A glutamate sat between a proline and an isoleucine in a loop of the target, a negative charge in a largely nonpolar site. The target was a MIP18 family-like domain-containing protein, and the binder was an antibody Fv. The structures and effects described here came from computation, so they are plausible predictions that no experiment has checked.

Target: MVTEEKIRAALKECYDPEIPVNIVDLGLIYDIRIDGDNVEVDMTLTAPGCPMHVPMSEDARQKIEAIDGVKSAKVNVVWDPPWSPERLSSDAKKALGFGA

Starting binder: VH: QVQLVQSGAEVKKPGASVKVSCKASGYTSTIAVMNWMRQAPGQGLEWMGWIVSLYNYLTYADKFQGRVTFTLDTSISTAYMELSRLRSDDTAVYYCARFGLLLGALAYWGQGTLVTVSS VL: DVVMTQSPLSLPVTLGQPASISCRSSQSFLESDEPSSLHWYLQKPGQSPQLLIYLVSKRLSGVPDRFSGSGSGTDFTLKISRVEAEDVGVYYCMQASQGLYTFGQGTKLEIK

H: and L: mark the binder's heavy and light chains, and target residues have no prefix. Numbering runs sequentially along each chain and follows no antibody scheme.

At the start, H:R98 formed a salt bridge with that glutamate, E18. CDR-H2 covered P17, P51 and the helix bearing M52, CDR-H3 reached a hydrophobic patch around I19 and W83, and the light chain held the loop at P48 and G49. Each round altered the incumbent, the best design so far.

Round 1 tried H:T30N at a CDR-H1 position with no lasting target contact. The predicted binding verdict was neutral, and the starting design stayed. Asparagine did not engage the target either, which probably explained the indifference.

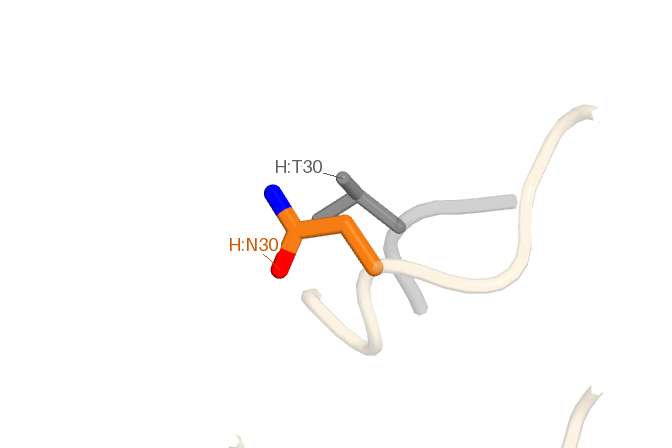
H:T30N, with the old side chain gray and the new one orange; target residues are blue in close-ups, but none is near enough to appear here. These views use one predicted model apiece and draw its polar contacts as dashes; the text goes by what most predictions agree on, which may be fewer bonds.

Round 2 combined H:V33K and H:Y55L. The valine had rested against E18, while the tyrosine hydrogen-bonded to the Y15 backbone and lay across P17, M52, P55, M56 and D59. Binding-wise, the variant was predicted to be severely impaired and was dropped. It could not be placed reliably on the target. Losing the broad aromatic surface or crowding in a lysine could each have been responsible.

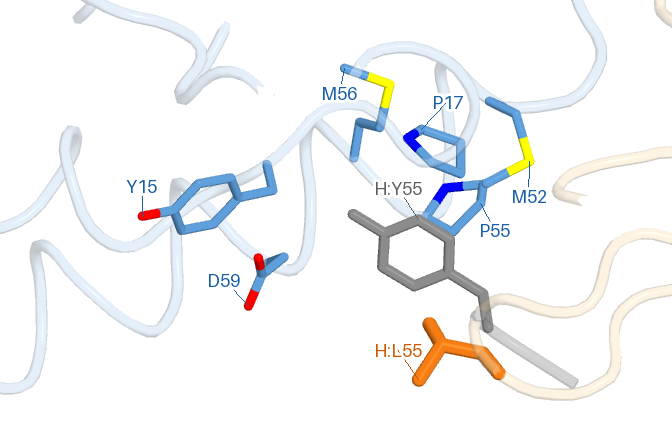
H:Y55L laid onto the earlier pose, near Y15, P17, M52, P55, M56 and D59.

Round 3 made H:V52I in CDR-H2, where valine touched M52. Predicted affinity was about maintained, leaving the incumbent in place. Isoleucine also reached P17, apparently too small an addition to matter.

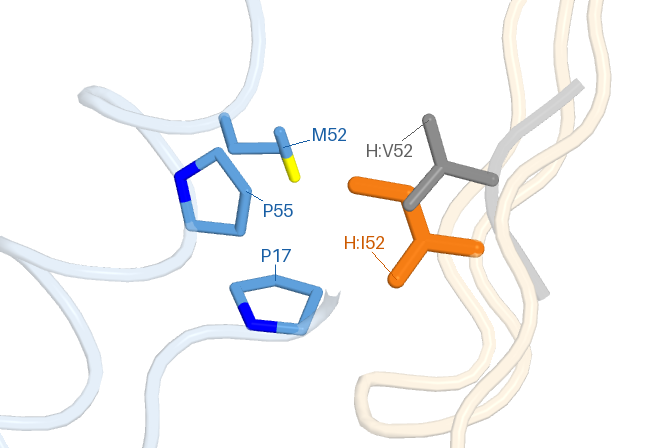
H:V52I beside P17, M52 and P55.

Round 4 paired H:W50M with H:G104I. The tryptophan had leaned on P51, and the CDR-H3 glycine had grazed A47 and P48. The computed verdict was unfavorable. Methionine touched P51 and M52 and isoleucine reached T46, but L:E34 lost its hydrogen bond to G49 and L:L55 left P48. The new heavy-chain contacts seemed to come at the light chain's expense.

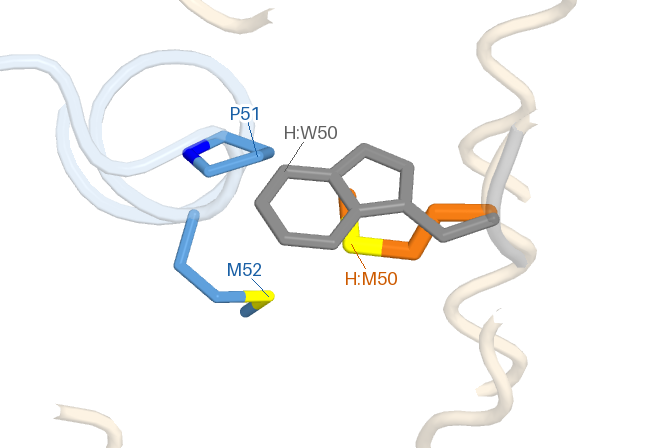
H:W50M near P51 and M52, with the old binder laid onto the new pose.

Round 5 tried L:G99Q in CDR-L3, where glycine skimmed G49 and P51. Modelled binding was essentially unchanged, and the change was not kept. Glutamine only brushed V54, and L:S37 lost its hydrogen bond to P48. The longer side chain apparently found little to hold.

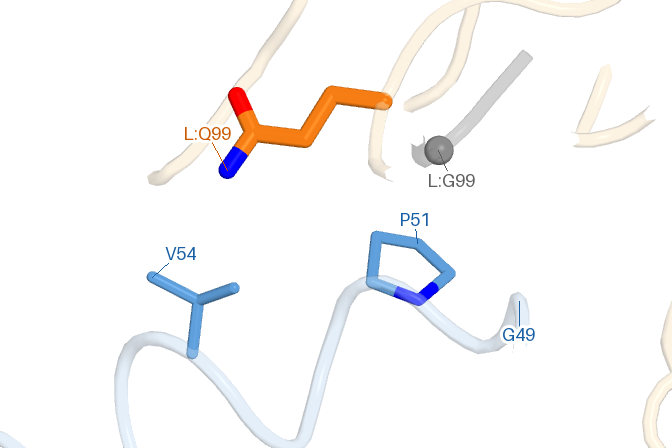
L:G99Q near G49, P51 and V54.

Round 6 made H:F99Y and H:L102F in CDR-H3. The old phenylalanine had scarcely met E18, while the leucine sat against I19, T46, W83 and F98. Predicted affinity increased, and both changes entered the incumbent. H:Y99 settled against P51, and H:F102 kept the leucine's partners. An aromatic ring may have filled that patch more fully, though neither change could be credited alone.

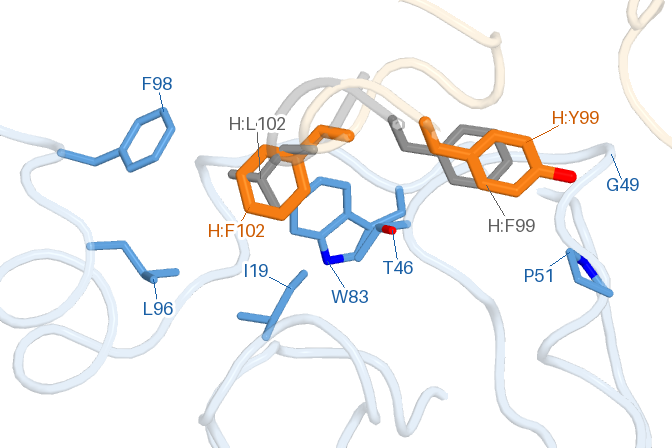
H:L102F and H:F99Y among target residues including I19, T46, P51, W83 and F98.

Round 7 introduced L:L55Q in CDR-L2, where leucine lay against P48. The predicted verdict was favorable, and the change was carried forward. Glutamine preserved that contact and hydrogen-bonded to the P48 backbone, while L:S37 regained its own bond there and H:Y55 met P17 again. Proline offers a nonpolar ring beside a carbonyl oxygen, and glutamine probably suited it by using both.

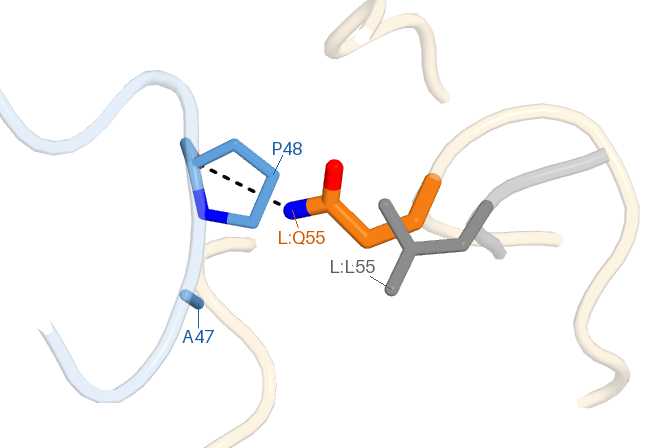
L:L55Q beside A47 and P48.

Round 8 combined H:T30N with H:G100H, at positions that made no consistent target contact. Binding-wise, the variant was modelled as impaired. Neither new side chain engaged the target, and nearby CDR-H3 residues actually gained contacts, so contacts did not explain the loss. Since H:T30N had been neutral earlier, suspicion fell on replacing a glycine that the loop may have needed for its shape.

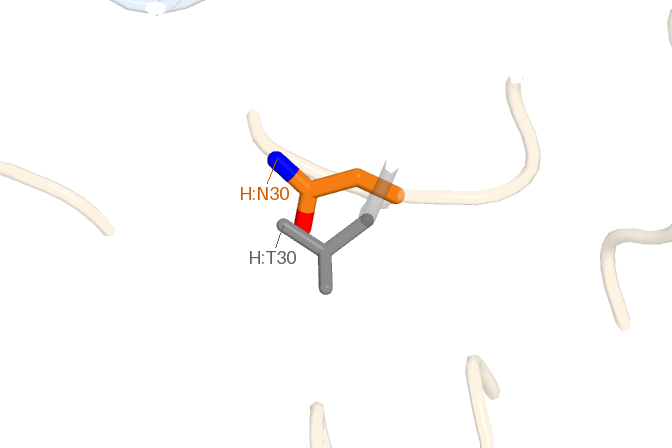
H:T30N, with no target residue close enough to draw.

Round 9 tried H:F102I and L:A96V. The phenylalanine had covered I19, T46, W83 and F98, and the alanine had just reached G49. Computed affinity fell sharply. Isoleucine retained only W83, valine pressed on G49, and H:Y55 slipped off P17 and M56. A shorter, branched side chain probably could not span the patch, though the valine may have contributed.

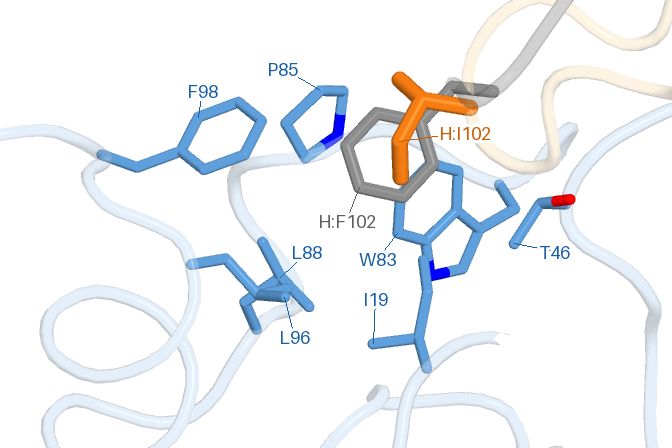
H:F102I in the patch that includes I19, T46, W83 and F98.

Round 10 brought H:L54V and L:E34V. The leucine had touched P17, while the glutamate lay against W79 and hydrogen-bonded to the G49 backbone. The predicted verdict went against the pair. H:V54 fell short of the target, L:V34 merely grazed G49 and W79, and the L:S37 bond to P48 disappeared. Valine seemed to lack the reach for one position and the polarity for the other.

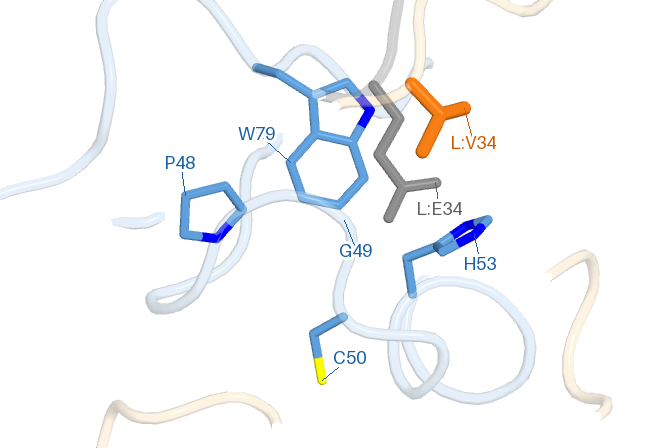
L:E34V near P48, G49, C50, H53 and W79.

Round 11 made H:A32W, where alanine touched P17, and H:F102W, where phenylalanine occupied the W83 patch. Predicted binding was impaired. H:W102 kept the earlier partners and added L96, while H:W32 only skimmed P17 and E18. Either tryptophan may have been too bulky to sit comfortably.

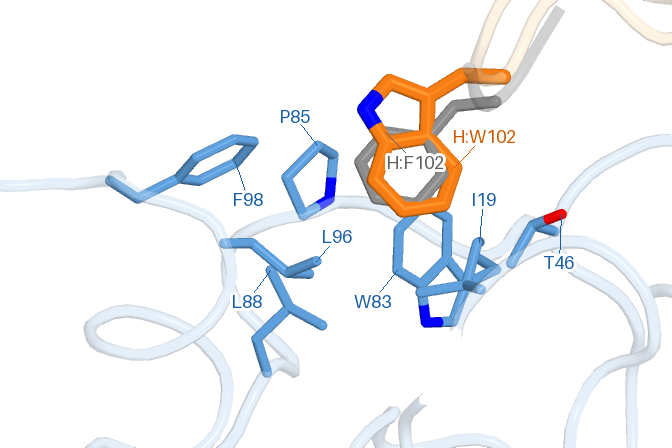
H:F102W among target residues including I19, T46, W83, L96 and F98.

Round 12 joined H:Y57F to H:R98Y. The tyrosine had rested on P55, and the arginine had supplied the salt bridge to E18. Expected affinity decreased steeply relative to the incumbent. H:F57 still met P55, and H:Y98 hydrogen-bonded to E18, but H:V33 left E18 and H:F102 left F98. The likeliest reading was that a neutral hydrogen bond could not replace the charge pair.

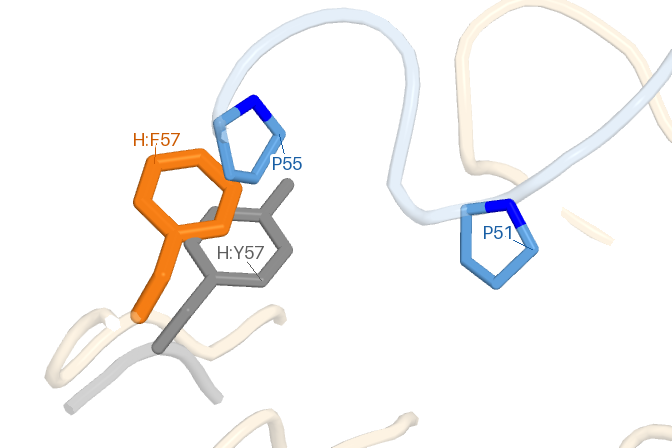
H:Y57F beside P51 and P55.

Round 13 tried H:V33L and H:R98L, replacing the valine that lay against E18 and the arginine that paired with it. The computed verdict was strongly unfavorable. H:L33 touched P51 instead, and H:L98 made no stable contact. Although the H:L101 backbone picked up a hydrogen bond to E18, the carboxylate had again lost its positive partner, plausibly the main cost.

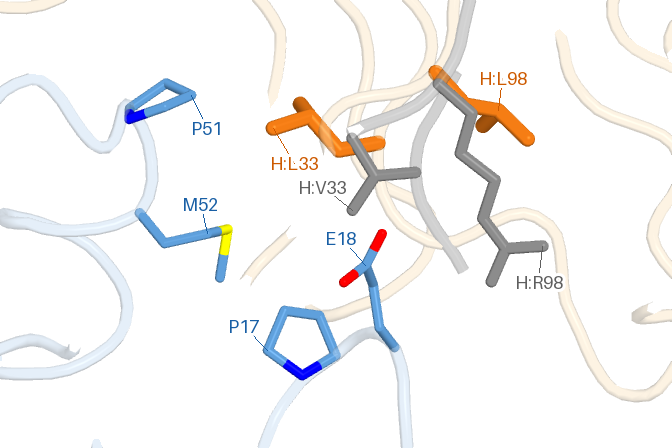
H:V33L and H:R98L near P17, E18, P51 and M52.

Round 14 combined H:L54G, at the leucine touching P17, with H:G100A, at a glycine with no regular target partner. Binding-wise, the prediction was an impaired variant. Neither new residue held the target, and H:Y55 lost M56. Both positions had now figured in two setbacks, suggesting value in the leucine's reach, the glycine's flexibility, or both.

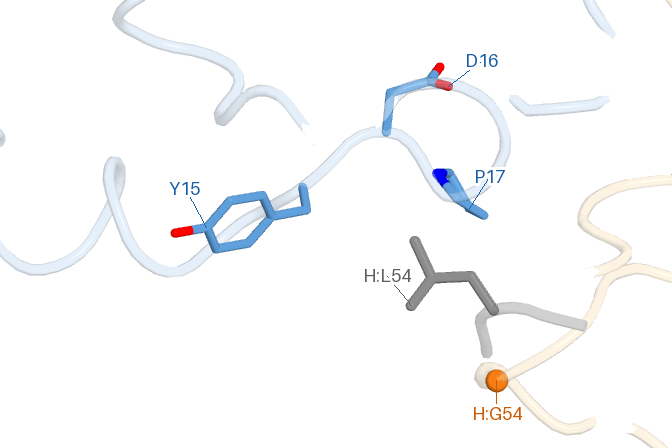
H:L54G near Y15, D16 and P17.

Round 15 made L:D33W and L:P35Y in CDR-L1. The aspartate had brushed W79, and the proline had nestled against P48 and W79. Modelled affinity decreased. Tryptophan spread over G49, H53 and W79, but tyrosine found no steady partner and L:E34 lost its bond to G49. The rigid proline may have been holding this loop in a useful shape.

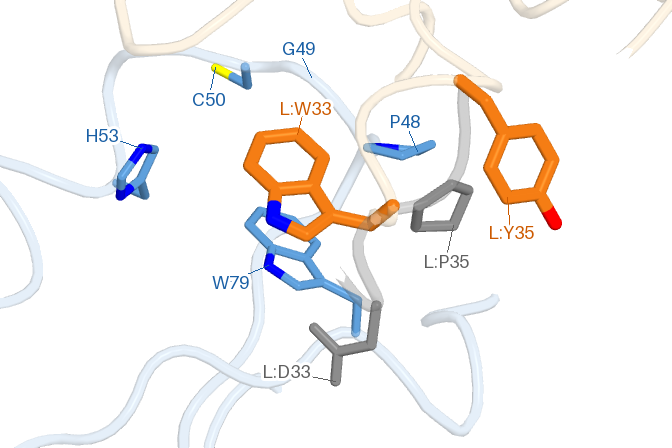
L:D33W and L:P35Y near P48, G49, H53 and W79, with the old binder laid onto the new pose.

Round 16 paired H:V52I with L:D33N. By now the valine touched both P17 and M52, while the aspartate sat at the edge of W79. The predicted verdict was neutral, so the incumbent stood. Both replacements kept the same partners, as might be expected of conservative changes, and L:Y101 gained a hydrogen bond to the G49 backbone without evident benefit.

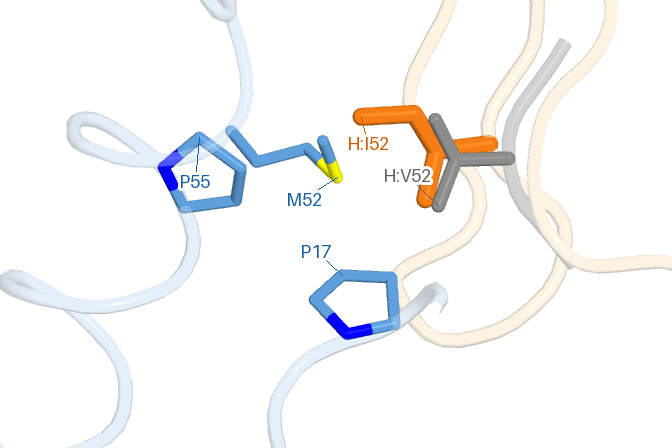
H:V52I with P17, M52 and P55.

Round 17 paired H:V52I with H:A32G. Both old residues had touched P17, and the valine also met M52. Predicted binding was improved, and this variant became the incumbent. Isoleucine kept the valine's partners, glycine only grazed P17 and E18, and L:Y101 bonded to G49. That bond and the isoleucine had both appeared in the previous round without a gain, so contacts left the result unexplained. Glycine may have let CDR-H1 settle differently, alone or together with the isoleucine.

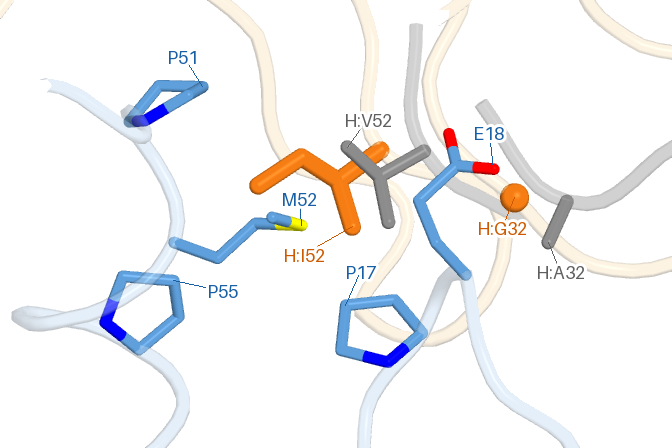
H:V52I and H:A32G near P17, E18, P51, M52 and P55.

Round 18 tried H:Y99D and L:Y101N. The heavy-chain tyrosine had lain against E18 and P51, and the light-chain one had hydrogen-bonded to the G49 backbone. Predicted affinity dropped far below the incumbent's, and no dependable bound arrangement emerged. Aspartate may have been repelled by E18, and losing both rings probably left gaps as well.

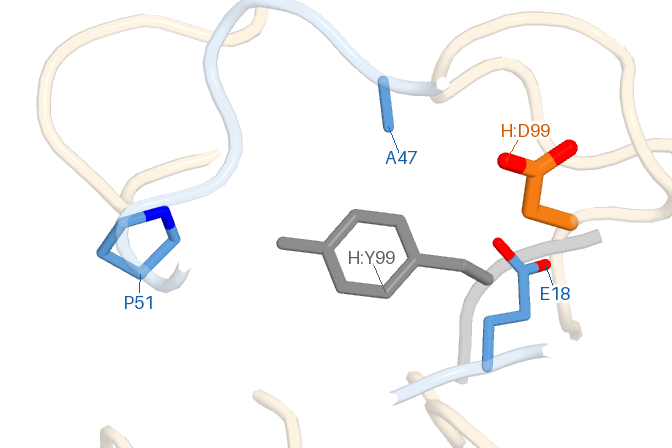
H:Y99D near E18, A47 and P51.

The best design overall came from round 17 and carried H:A32G, H:V52I, H:F99Y, H:L102F and L:L55Q. It was predicted to bind far better than the starting design, with moderate confidence in the modelled interface.

Final binder: VH: QVQLVQSGAEVKKPGASVKVSCKASGYTSTIGVMNWMRQAPGQGLEWMGWIISLYNYLTYADKFQGRVTFTLDTSISTAYMELSRLRSDDTAVYYCARYGLFLGALAYWGQGTLVTVSS VL: DVVMTQSPLSLPVTLGQPASISCRSSQSFLESDEPSSLHWYLQKPGQSPQLLIYQVSKRLSGVPDRFSGSGSGTDFTLKISRVEAEDVGVYYCMQASQGLYTFGQGTKLEIK

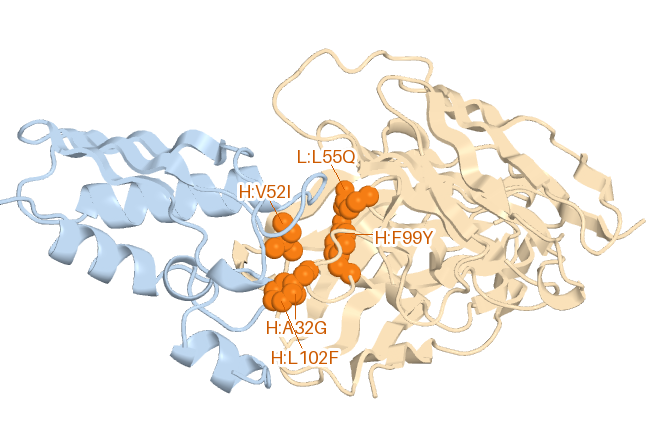
The final complex, with the target pale blue, the binder pale orange and the side chains that differ from the start shown as orange spheres.

The predictions favored a positive partner for E18, supplied by arginine at H:98, with a compact valine at H:33 and tyrosine at H:99 alongside. They favored phenylalanine at H:102 for the patch formed by I19, T46, W83, L88 and F98. Over P17, P51 and the adjoining helix, the preferred surface was broad and hydrophobic, built from H:W50, H:I52, H:L54 and H:Y55. The backbone at P48 and G49 was best served by polar side chains able to hydrogen-bond, namely L:E34, L:S37, L:Y101 and L:Q55, the last being the only gain traced to a single change.

The warnings came from paired changes and so were less specific. The predictions argued most strongly against variants that removed the arginine, put an acid beside E18, or gave up the aromatic ring at H:55 or H:102. They also leaned against shortening H:L54, replacing L:P35, and adding bulk at H:32, H:100 or H:104, where the best design had glycine.